Client: The target is phosphopantetheine adenylyltransferase from a Planctomycetota bacterium: MREESRAVYPGSFDPVTRGHLEVIERARELFDVLHIAVASNPDKSCLFTSEERLELLRSETADLGGSGVLEFSAFEGLTASFASELGARWILRGLRSAADTAYELPMALSNRRCAQSGIDTVFLPAGAETSFISSSLVREIAAGGGRLEAFVTPRVEEALRGKFPS

The starting minibinder is: MEEEILEAIEELLEQFDEELESGDPDDEFVFKISGDGTVAYFIVPGNKESLRKLRDMVESAREKLEEELQ

The two are predicted to dock like this:
Amino acid sequence: MREESRAVYPGSFDPVTRGHLEVIERARELFDVLHIAVASNPDKSCLFTSEERLELLRSETADLGGSGVLEFSAFEGLTASFASELGARWILRGLRSAADTAYELPMALSNRRCAQSGIDTVFLPAGAETSFISSSLVREIAAGGGRLEAFVTPRVEEALRGKFPS
Amino acid sequence: MEEEILEAIEELLEQFDEELESGDPDDEFVFKISGDGTVAYFIVPGNKESLRKLRDMVESAREKLEEELQ
């Protein structure tokens, strides 16, 4: 019997975007368990609380396709340490731009920064329709009262409007 | 060490080019790239448009890394 494959998908998810949901849907076909891990660093200012981010992730993935089991939690500190605690052998990363790739590839290949307990990186490149989406762009558009339907789901858009009343 | 990362990226790009010249895949393209004690995988939808996009993105990243290391 093959051991259950477990991957960690870390991020701030502040908020979750259609780009994140695309990655999650694809990853659910690749791993038996996908652990979506919300980074909860006390020194970082986020628009949504960790609890709010987890709640949005649960609601947005409830009807999402794919066979892999989804797990959710918040974590602090190094992703590789957290993945090791979970018994995960993979850290999942999305790639959407050359700038992201120029940062992520050296990090994934550097033994000093990423290699811990035999945990490897899996990159899932973004599709053309989602490659321009980032949570920071989404927050900027929301703050300016712009349209968000191409970037987030209606539930996430409603949550964003609650953060920027008027 | 940075030269080794750039060499690994160039080998990855060669793998992309070989697959783009080969027949169509059935499911997904899977690529493996290795560092000293580390492994990374790329899992790409099994169509050449997606692979070309990844290839171009990685090529642009290699160029950025070369400029930053010079």

Where do they meet?

Consultant: The binder's second strand pairs with the target strand at Thr121 and Phe123, while its two helices cover the target helix bearing Ala102, Leu105, Pro106 and Leu109. All structures here are computer models, and every binding outcome is a prediction drawn from them. Each round is compared with the baseline, the best design so far.

Client: Binder Ala40, in the pairing strand, rests against target Phe123. Does Ala40→Pro strengthen binding?

Consultant: No, predicted binding weakens greatly, and no reliable complex emerges. Proline restricts the backbone and lacks an amide hydrogen, so it probably distorts the strand.

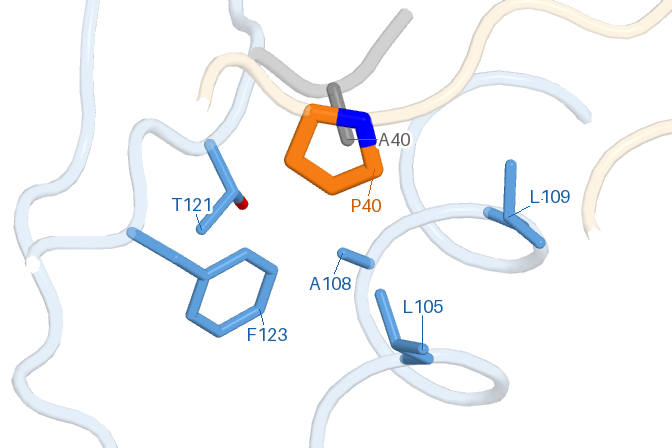
Ala40→Pro near target Thr121 and Phe123, with the old side chain gray, the new one orange and target residues blue. The close-ups each come from a single predicted structure, whose polar contacts are dashed; the text follows the consensus of the predictions, so the two can differ.

Client: Does Ala40→Tyr, at that same Phe123 contact, bind more tightly or more loosely?

Consultant: Far more loosely in the prediction, again with no trustworthy placement. Tyrosine normally suits strands, so the likely problem is room for its ring. The starting design remains the baseline.

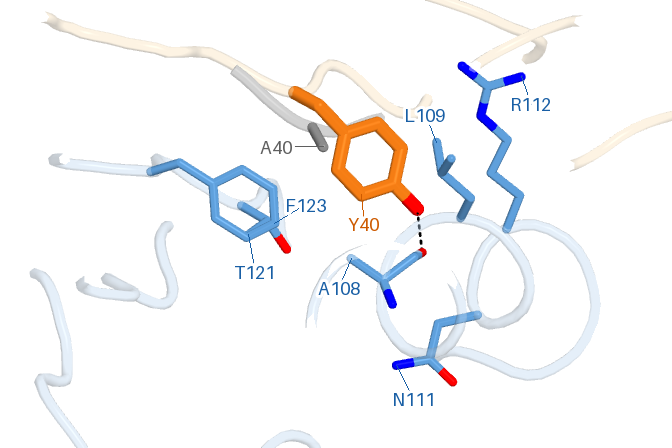
Ala40→Tyr near target Leu109, Thr121 and Phe123.

Client: Binder Phe42 sits against target Leu95, Leu105 and Phe123. Loop residue Asp36 grazes target Asn111, and helical Val58 grazes target Thr101 and Leu105. Is Asp36→Trp/Phe42→Tyr/Val58→Ala harmful or helpful?

Consultant: Very harmful by prediction, leaving the binding mode uncertain. A hydroxyl may be unwelcome in that greasy pocket, but the three mutations share the blame.

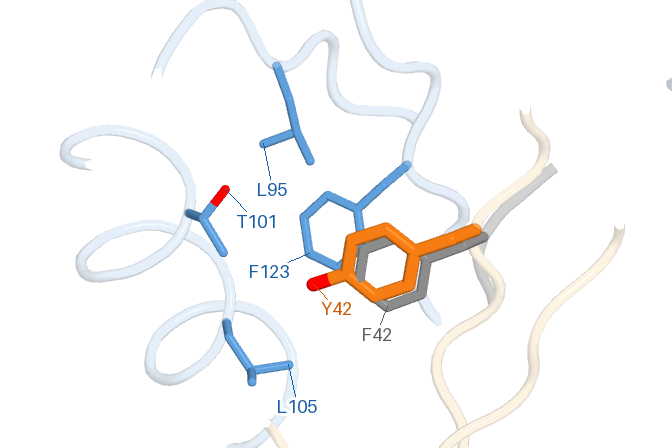
Phe42→Tyr with target Leu95, Thr101, Leu105 and Phe123.

Client: Binder Ile43 contacts target Leu30, Val122 and Leu124, and its backbone bonds to target Arg26 and Phe123. Does changing it alongside Asp36 and Phe42, as Asp36→Tyr/Phe42→Thr/Ile43→Ser, improve binding?

Consultant: No, computed binding falls sharply, with no convincing complex. Two small polar side chains replace hydrophobic ones, plausibly stripping packing from both faces of the strand.

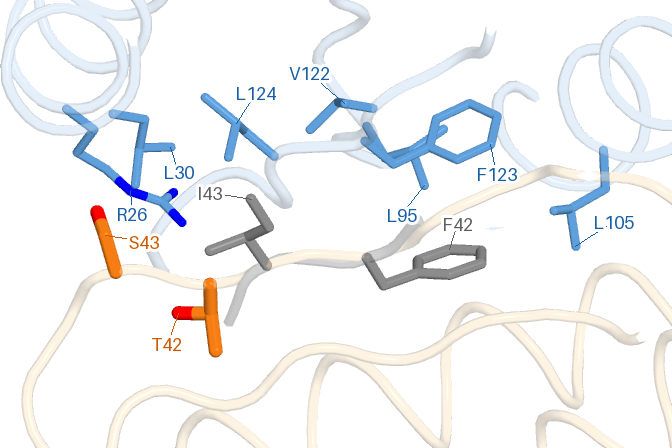
Ile43→Ser and Phe42→Thr overlaid on the earlier pose, near target Leu30, Leu95, Leu105 and Phe123.

Client: Ala8, in the binder's first helix, just brushes target Leu109. Is Ala8→Glu a tighter or looser binder?

Consultant: Tighter, the models suggest, and it becomes the baseline. Glu8 makes no lasting target contact, so the interface doesn't explain the gain.

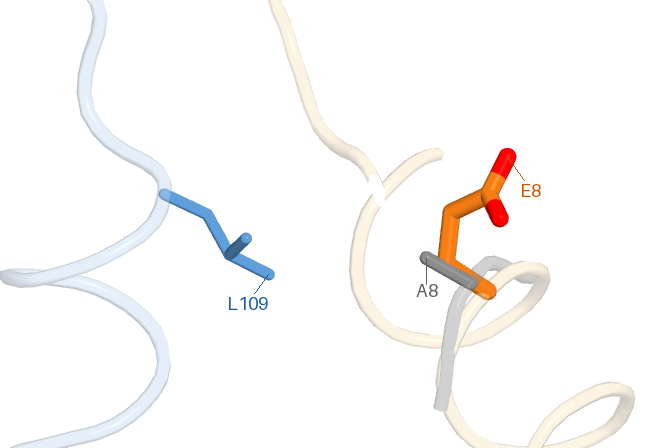
Ala8→Glu beside target Leu109.

Client: Binder Asp36 now rests on target Asn111, Lys53 in the second helix skims target Ala128, and Ile43 has the contacts described earlier. Does Asp36→Gly/Ile43→Val/Lys53→Arg harm or help?

Consultant: It is predicted to help, and all three carry forward. Arg53 lies against target Ala128 and hydrogen-bonds to the Ala126 backbone. Val43 gives up target Val122 but keeps the other contacts, while Gly36 grazes target Leu109 and Arg112. Binder Ile5 also gains contact with Leu109. The new hydrogen bond may contribute, though no mutation is tested alone.

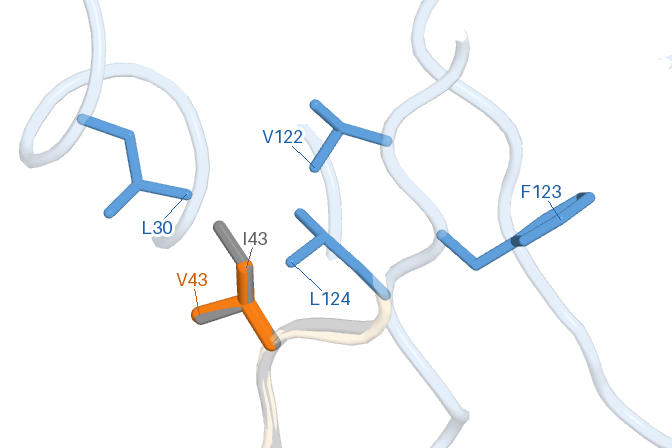
Ile43→Val with target Leu30, Val122, Phe123 and Leu124.

Client: Binder Ile5 covers target Pro106 and Leu109, loop residue Gly37 lightly touches target Arg112, and Phe42 fills its pocket. Does Ile5→Gln/Gly37→Glu/Phe42→Tyr bind more strongly?

Consultant: No, much more weakly in the models, which cannot place it reliably. Both hydrophobic contacts become more polar and the loop loses a flexible glycine; any of these could be responsible.

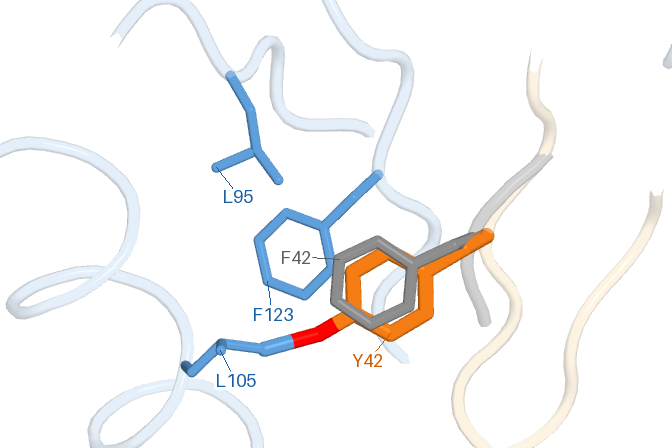
Phe42→Tyr among target Leu95, Leu105 and Phe123.

Client: Binder Val39 touches target Asp120 and pairs with Thr121, while Ala61, in the second helix, nestles against target Ala98, Thr101 and Ala102. With Gly37 near target Arg112 changed too, is Gly37→Leu/Val39→Ile/Ala61→Leu tighter or looser?

Consultant: Predicted to be far looser, with no dependable arrangement. Every mutation adds bulk, so crowding is plausible, though I can't say where.

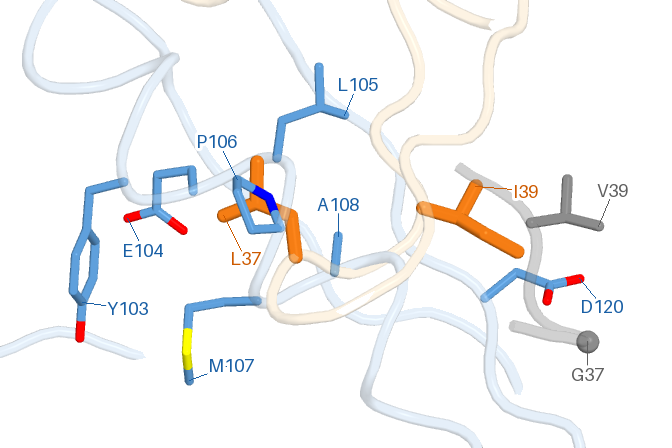
Val39→Ile and Gly37→Leu overlaid on the earlier pose, with target Leu105, Ala108 and Asp120.

Client: Gly35, on the binder's first strand, only skims target Leu109. Is Gly35→Leu harmful or helpful?

Consultant: Helpful by prediction, so it joins the baseline. Leu35 settles against Leu109, supplying a hydrophobic side chain where there was none. That apparently outweighs two lost hydrogen bonds, from binder Thr38 and Val39 to the backbones of target Ala108 and Thr121, respectively.

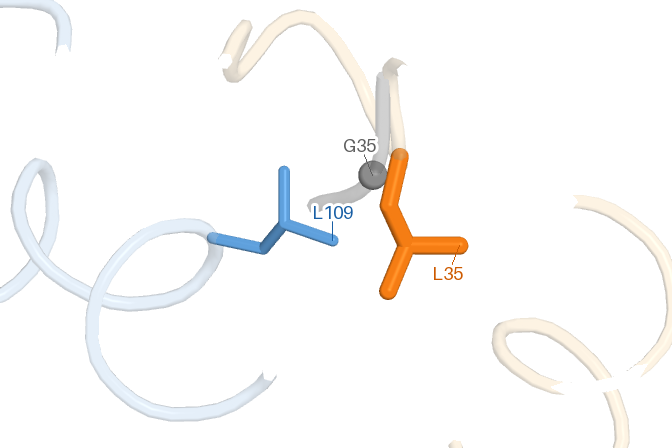
Gly35→Leu next to target Leu109.

Client: Binder Pro45 lies against target Arg26 at the end of the pairing strand. Does Pro45→Val strengthen binding?

Consultant: No, expected binding drops steeply, and the docking becomes uncertain. Proline's rigidity may shape the strand's exit, something valine cannot reproduce.

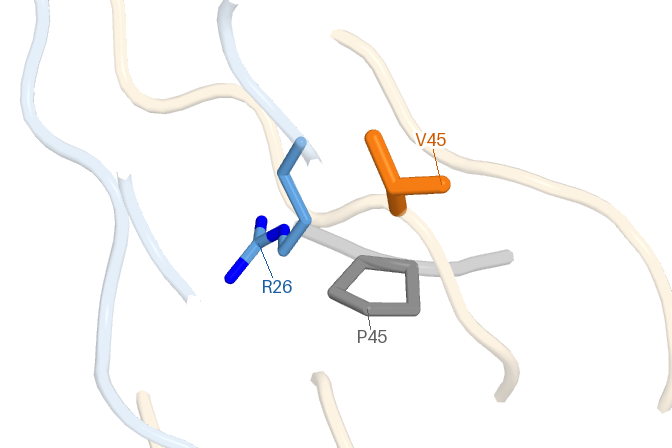
Pro45→Val overlaid on the earlier pose, beside target Arg26.

Client: Binder Ile5 now touches target Leu105, Pro106 and Leu109, Ala61 retains its contacts, and Leu65 in the second helix meets target Ala102. Is Ile5→Val/Ala61→Val/Leu65→Phe tighter or looser?

Consultant: Much looser, according to the models, with no credible complex. All three remain hydrophobic, which points toward shape as the problem.

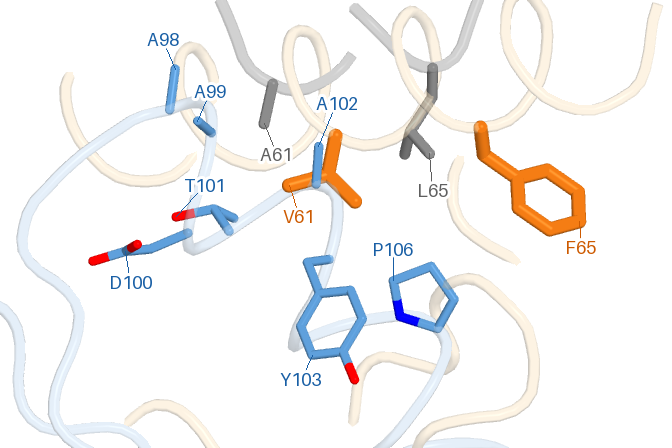
Ala61→Val and Leu65→Phe overlaid on the earlier pose, near target Ala98, Thr101, Ala102 and Pro106.

Client: Is Ala61→Val alone, facing target Ala98, Thr101 and Ala102, harmful or helpful?

Consultant: It is predicted to be very harmful, again without a reliable placement, and could alone account for the previous result. The helices probably approach too closely for a branched side chain, and valine also favors helices less than alanine does.

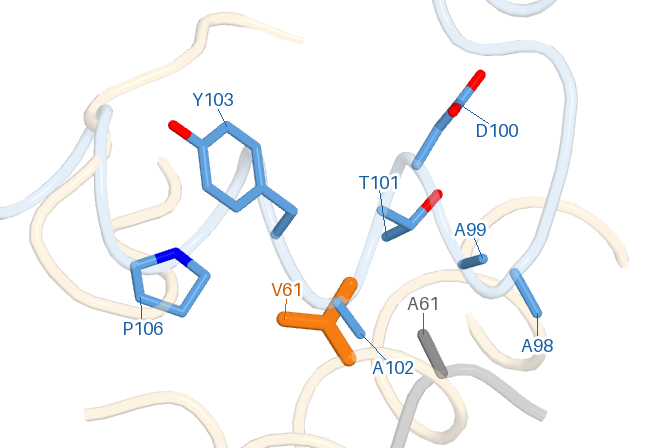
Ala61→Val overlaid on the earlier pose, facing target Ala98, Thr101 and Ala102.

Client: Binder Glu28, on the first strand, grazes target Leu30, Arg53 lies along target Gly127 and Ala128, and Phe42 occupies its pocket. Does Glu28→Asp/Phe42→Pro/Arg53→Ile improve binding?

Consultant: No, modelled binding is far weaker, and no clear pose emerges. Proline is my main suspect, since it removes the pocket's ring and may kink the strand, but it isn't isolated.

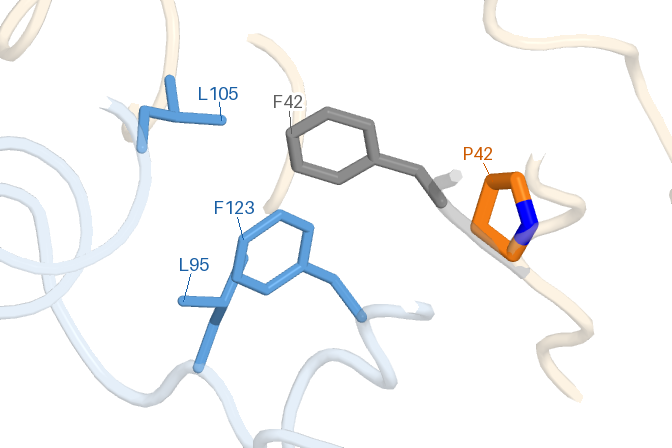
Phe42→Pro near target Leu95, Leu105 and Phe123.

Client: Binder Leu65 touches target Ala102. Is Leu65→Phe by itself tighter or looser?

Consultant: Looser in the prediction. Phe65 finds no steady partner, binder Lys64 loses target Ala99, and binder Thr38 loses target Arg112. This ring seems to fit less well than leucine.

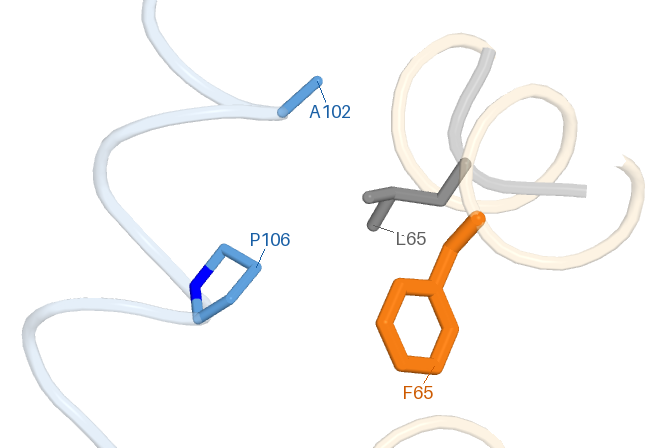
Leu65→Phe near target Ala102 and Pro106.

Client: Binder Thr38, in the pairing strand, contacts target Leu109 and Arg112. Terminal Met1 and helical Asp56 have no stable target contact. Does Met1→His/Thr38→Ala/Asp56→Ala harm or help?

Consultant: It is expected to help, and becomes the baseline. Ala38 keeps Leu109, while His1 and Ala56 still lack steady partners. Binder Val39 regains target Asp120 and its backbone bond to Thr121, though binder Tyr41 loses target Val122. A smaller residue 38 may let the strands pair better, but the other mutations could contribute.

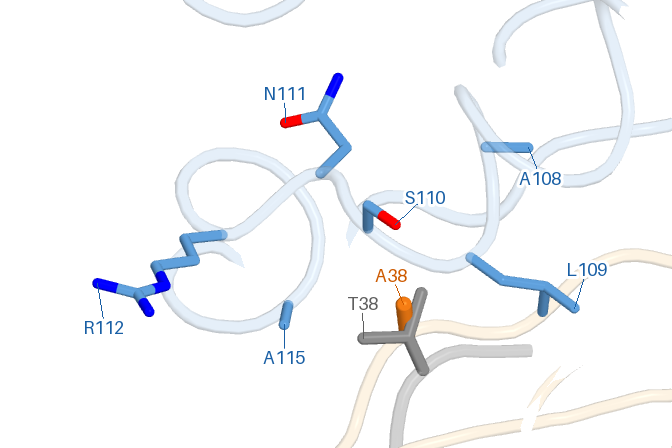
Thr38→Ala near target Ala108, Leu109 and Arg112.

Client: Binder Tyr41 touches target Asp120 and pairs with Thr121 and Phe123. With Ala38 on target Leu109 and Phe42 in its pocket, does Ala38→Val/Tyr41→Arg/Phe42→Val bind more strongly?

Consultant: No, predicted binding is much weaker, with no well-defined complex. Arginine might attract Asp120, but valine probably underfills the pocket. Their separate effects are unknown.

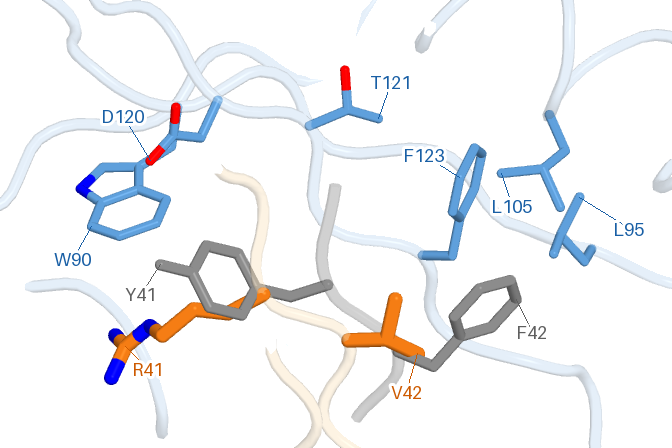
Tyr41→Arg and Phe42→Val overlaid on the earlier pose, with target Leu95, Leu105, Asp120 and Phe123.

Client: Binder Ala61 still faces target Ala98, Thr101 and Ala102. Is Ala61→Ile tighter or looser?

Consultant: Looser, as modelled. Ile61 reaches target Leu105 but loses Ala98. Binder Met57 trades target Leu95 for Ala98, and binder Lys64 loses target Ala98 and Ala99, suggesting a displaced helix. Isoleucine costs less than the smaller valine, so bulk alone isn't the explanation; its extra reach may partly compensate.

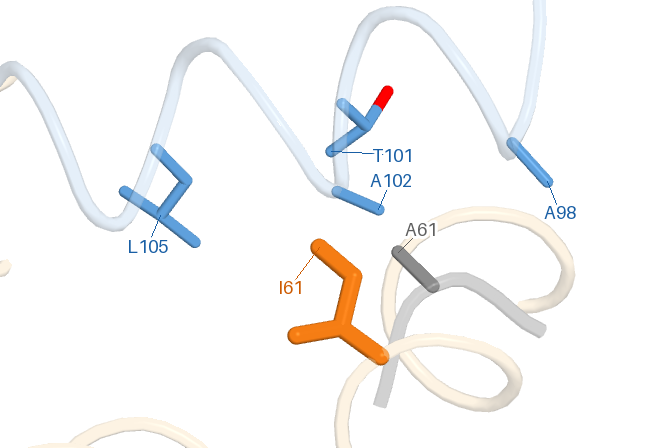
Ala61→Ile with target Ala98, Thr101, Ala102 and Leu105.

Client: Binder Glu8, Arg62 in the second helix and terminal Gln70 all lack lasting target contacts. Is Glu8→Val/Arg62→Lys/Gln70→Ser harmful or helpful?

Consultant: Neither; the prediction is roughly neutral, so the baseline stays. Val8 touches target Leu109 and binder Tyr41 recovers target Val122, while Lys62 and Ser70 engage nothing consistently. Extra contacts need not bring a net gain.

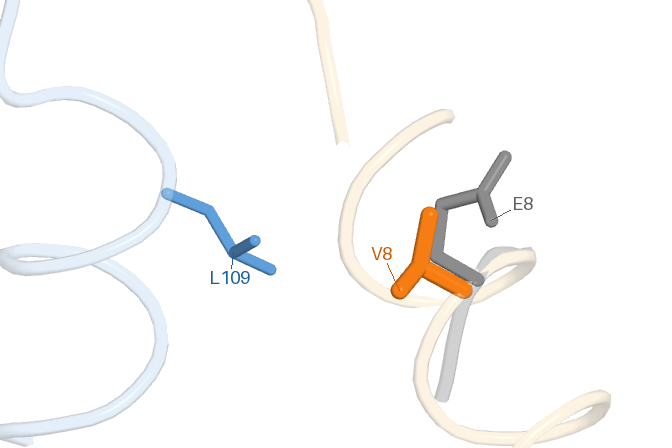
Glu8→Val beside target Leu109.

Client: Binder Leu65 now meets target Ala102 and Pro106. Does Leu65→Tyr strengthen binding?

Consultant: No, predicted binding about matches the baseline, which is kept. Tyr65 retains Pro106, but both it and binder Lys64 lose Ala102. A ring is apparently tolerable here, though phenylalanine fared worse on an earlier baseline, for reasons the contacts leave unclear.

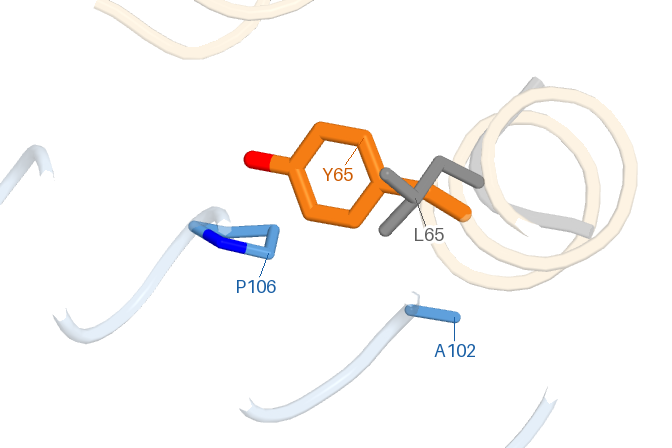
Leu65→Tyr near target Ala102 and Pro106.

Client: Which design is best overall?

Consultant: The one carrying Met1→His/Ala8→Glu/Gly35→Leu/Asp36→Gly/Thr38→Ala/Ile43→Val/Lys53→Arg/Asp56→Ala. It has a confidently modelled interface and is predicted to bind far better than the start: HEEEILEEIEELLEQFDEELESGDPDDEFVFKISLGGAVAYFVVPGNKESLRRLRAMVESAREKLEEELQ

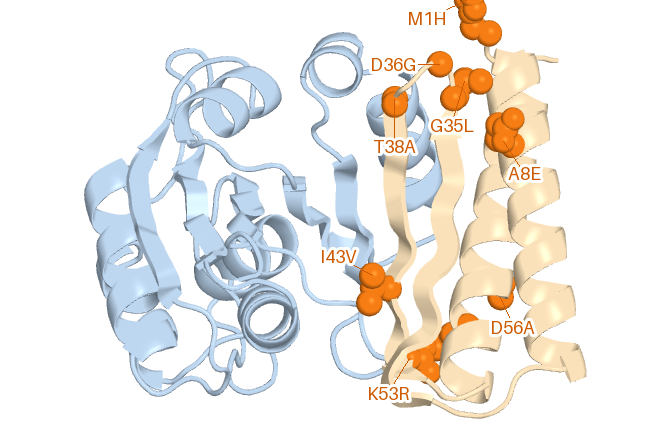
The final complex, with the target pale blue, the binder pale orange and side chains that differ from the start as orange spheres.

Client: What does this target want from a binder?

Consultant: The predictions favor a strand whose residues 39, 41 and 43 pair with target Thr121 and Phe123, with a small alanine at 40 and proline at 45. They favor Phe42 against target Leu95, Leu105 and Phe123, although it was only ever replaced alongside other mutations, and a hydrophobic residue 43 against target Leu30 and Leu124.

Target Leu109 suits a nonpolar cluster of binder Ile5, Ile33, Leu35 and Ala38, with the clearest evidence for Leu35. Around target Ala102, the models prefer alanine at binder position 61 and accept leucine or tyrosine at 65. They disfavor proline or tyrosine at 40, valine at 45, branched side chains at 61 and phenylalanine at 65.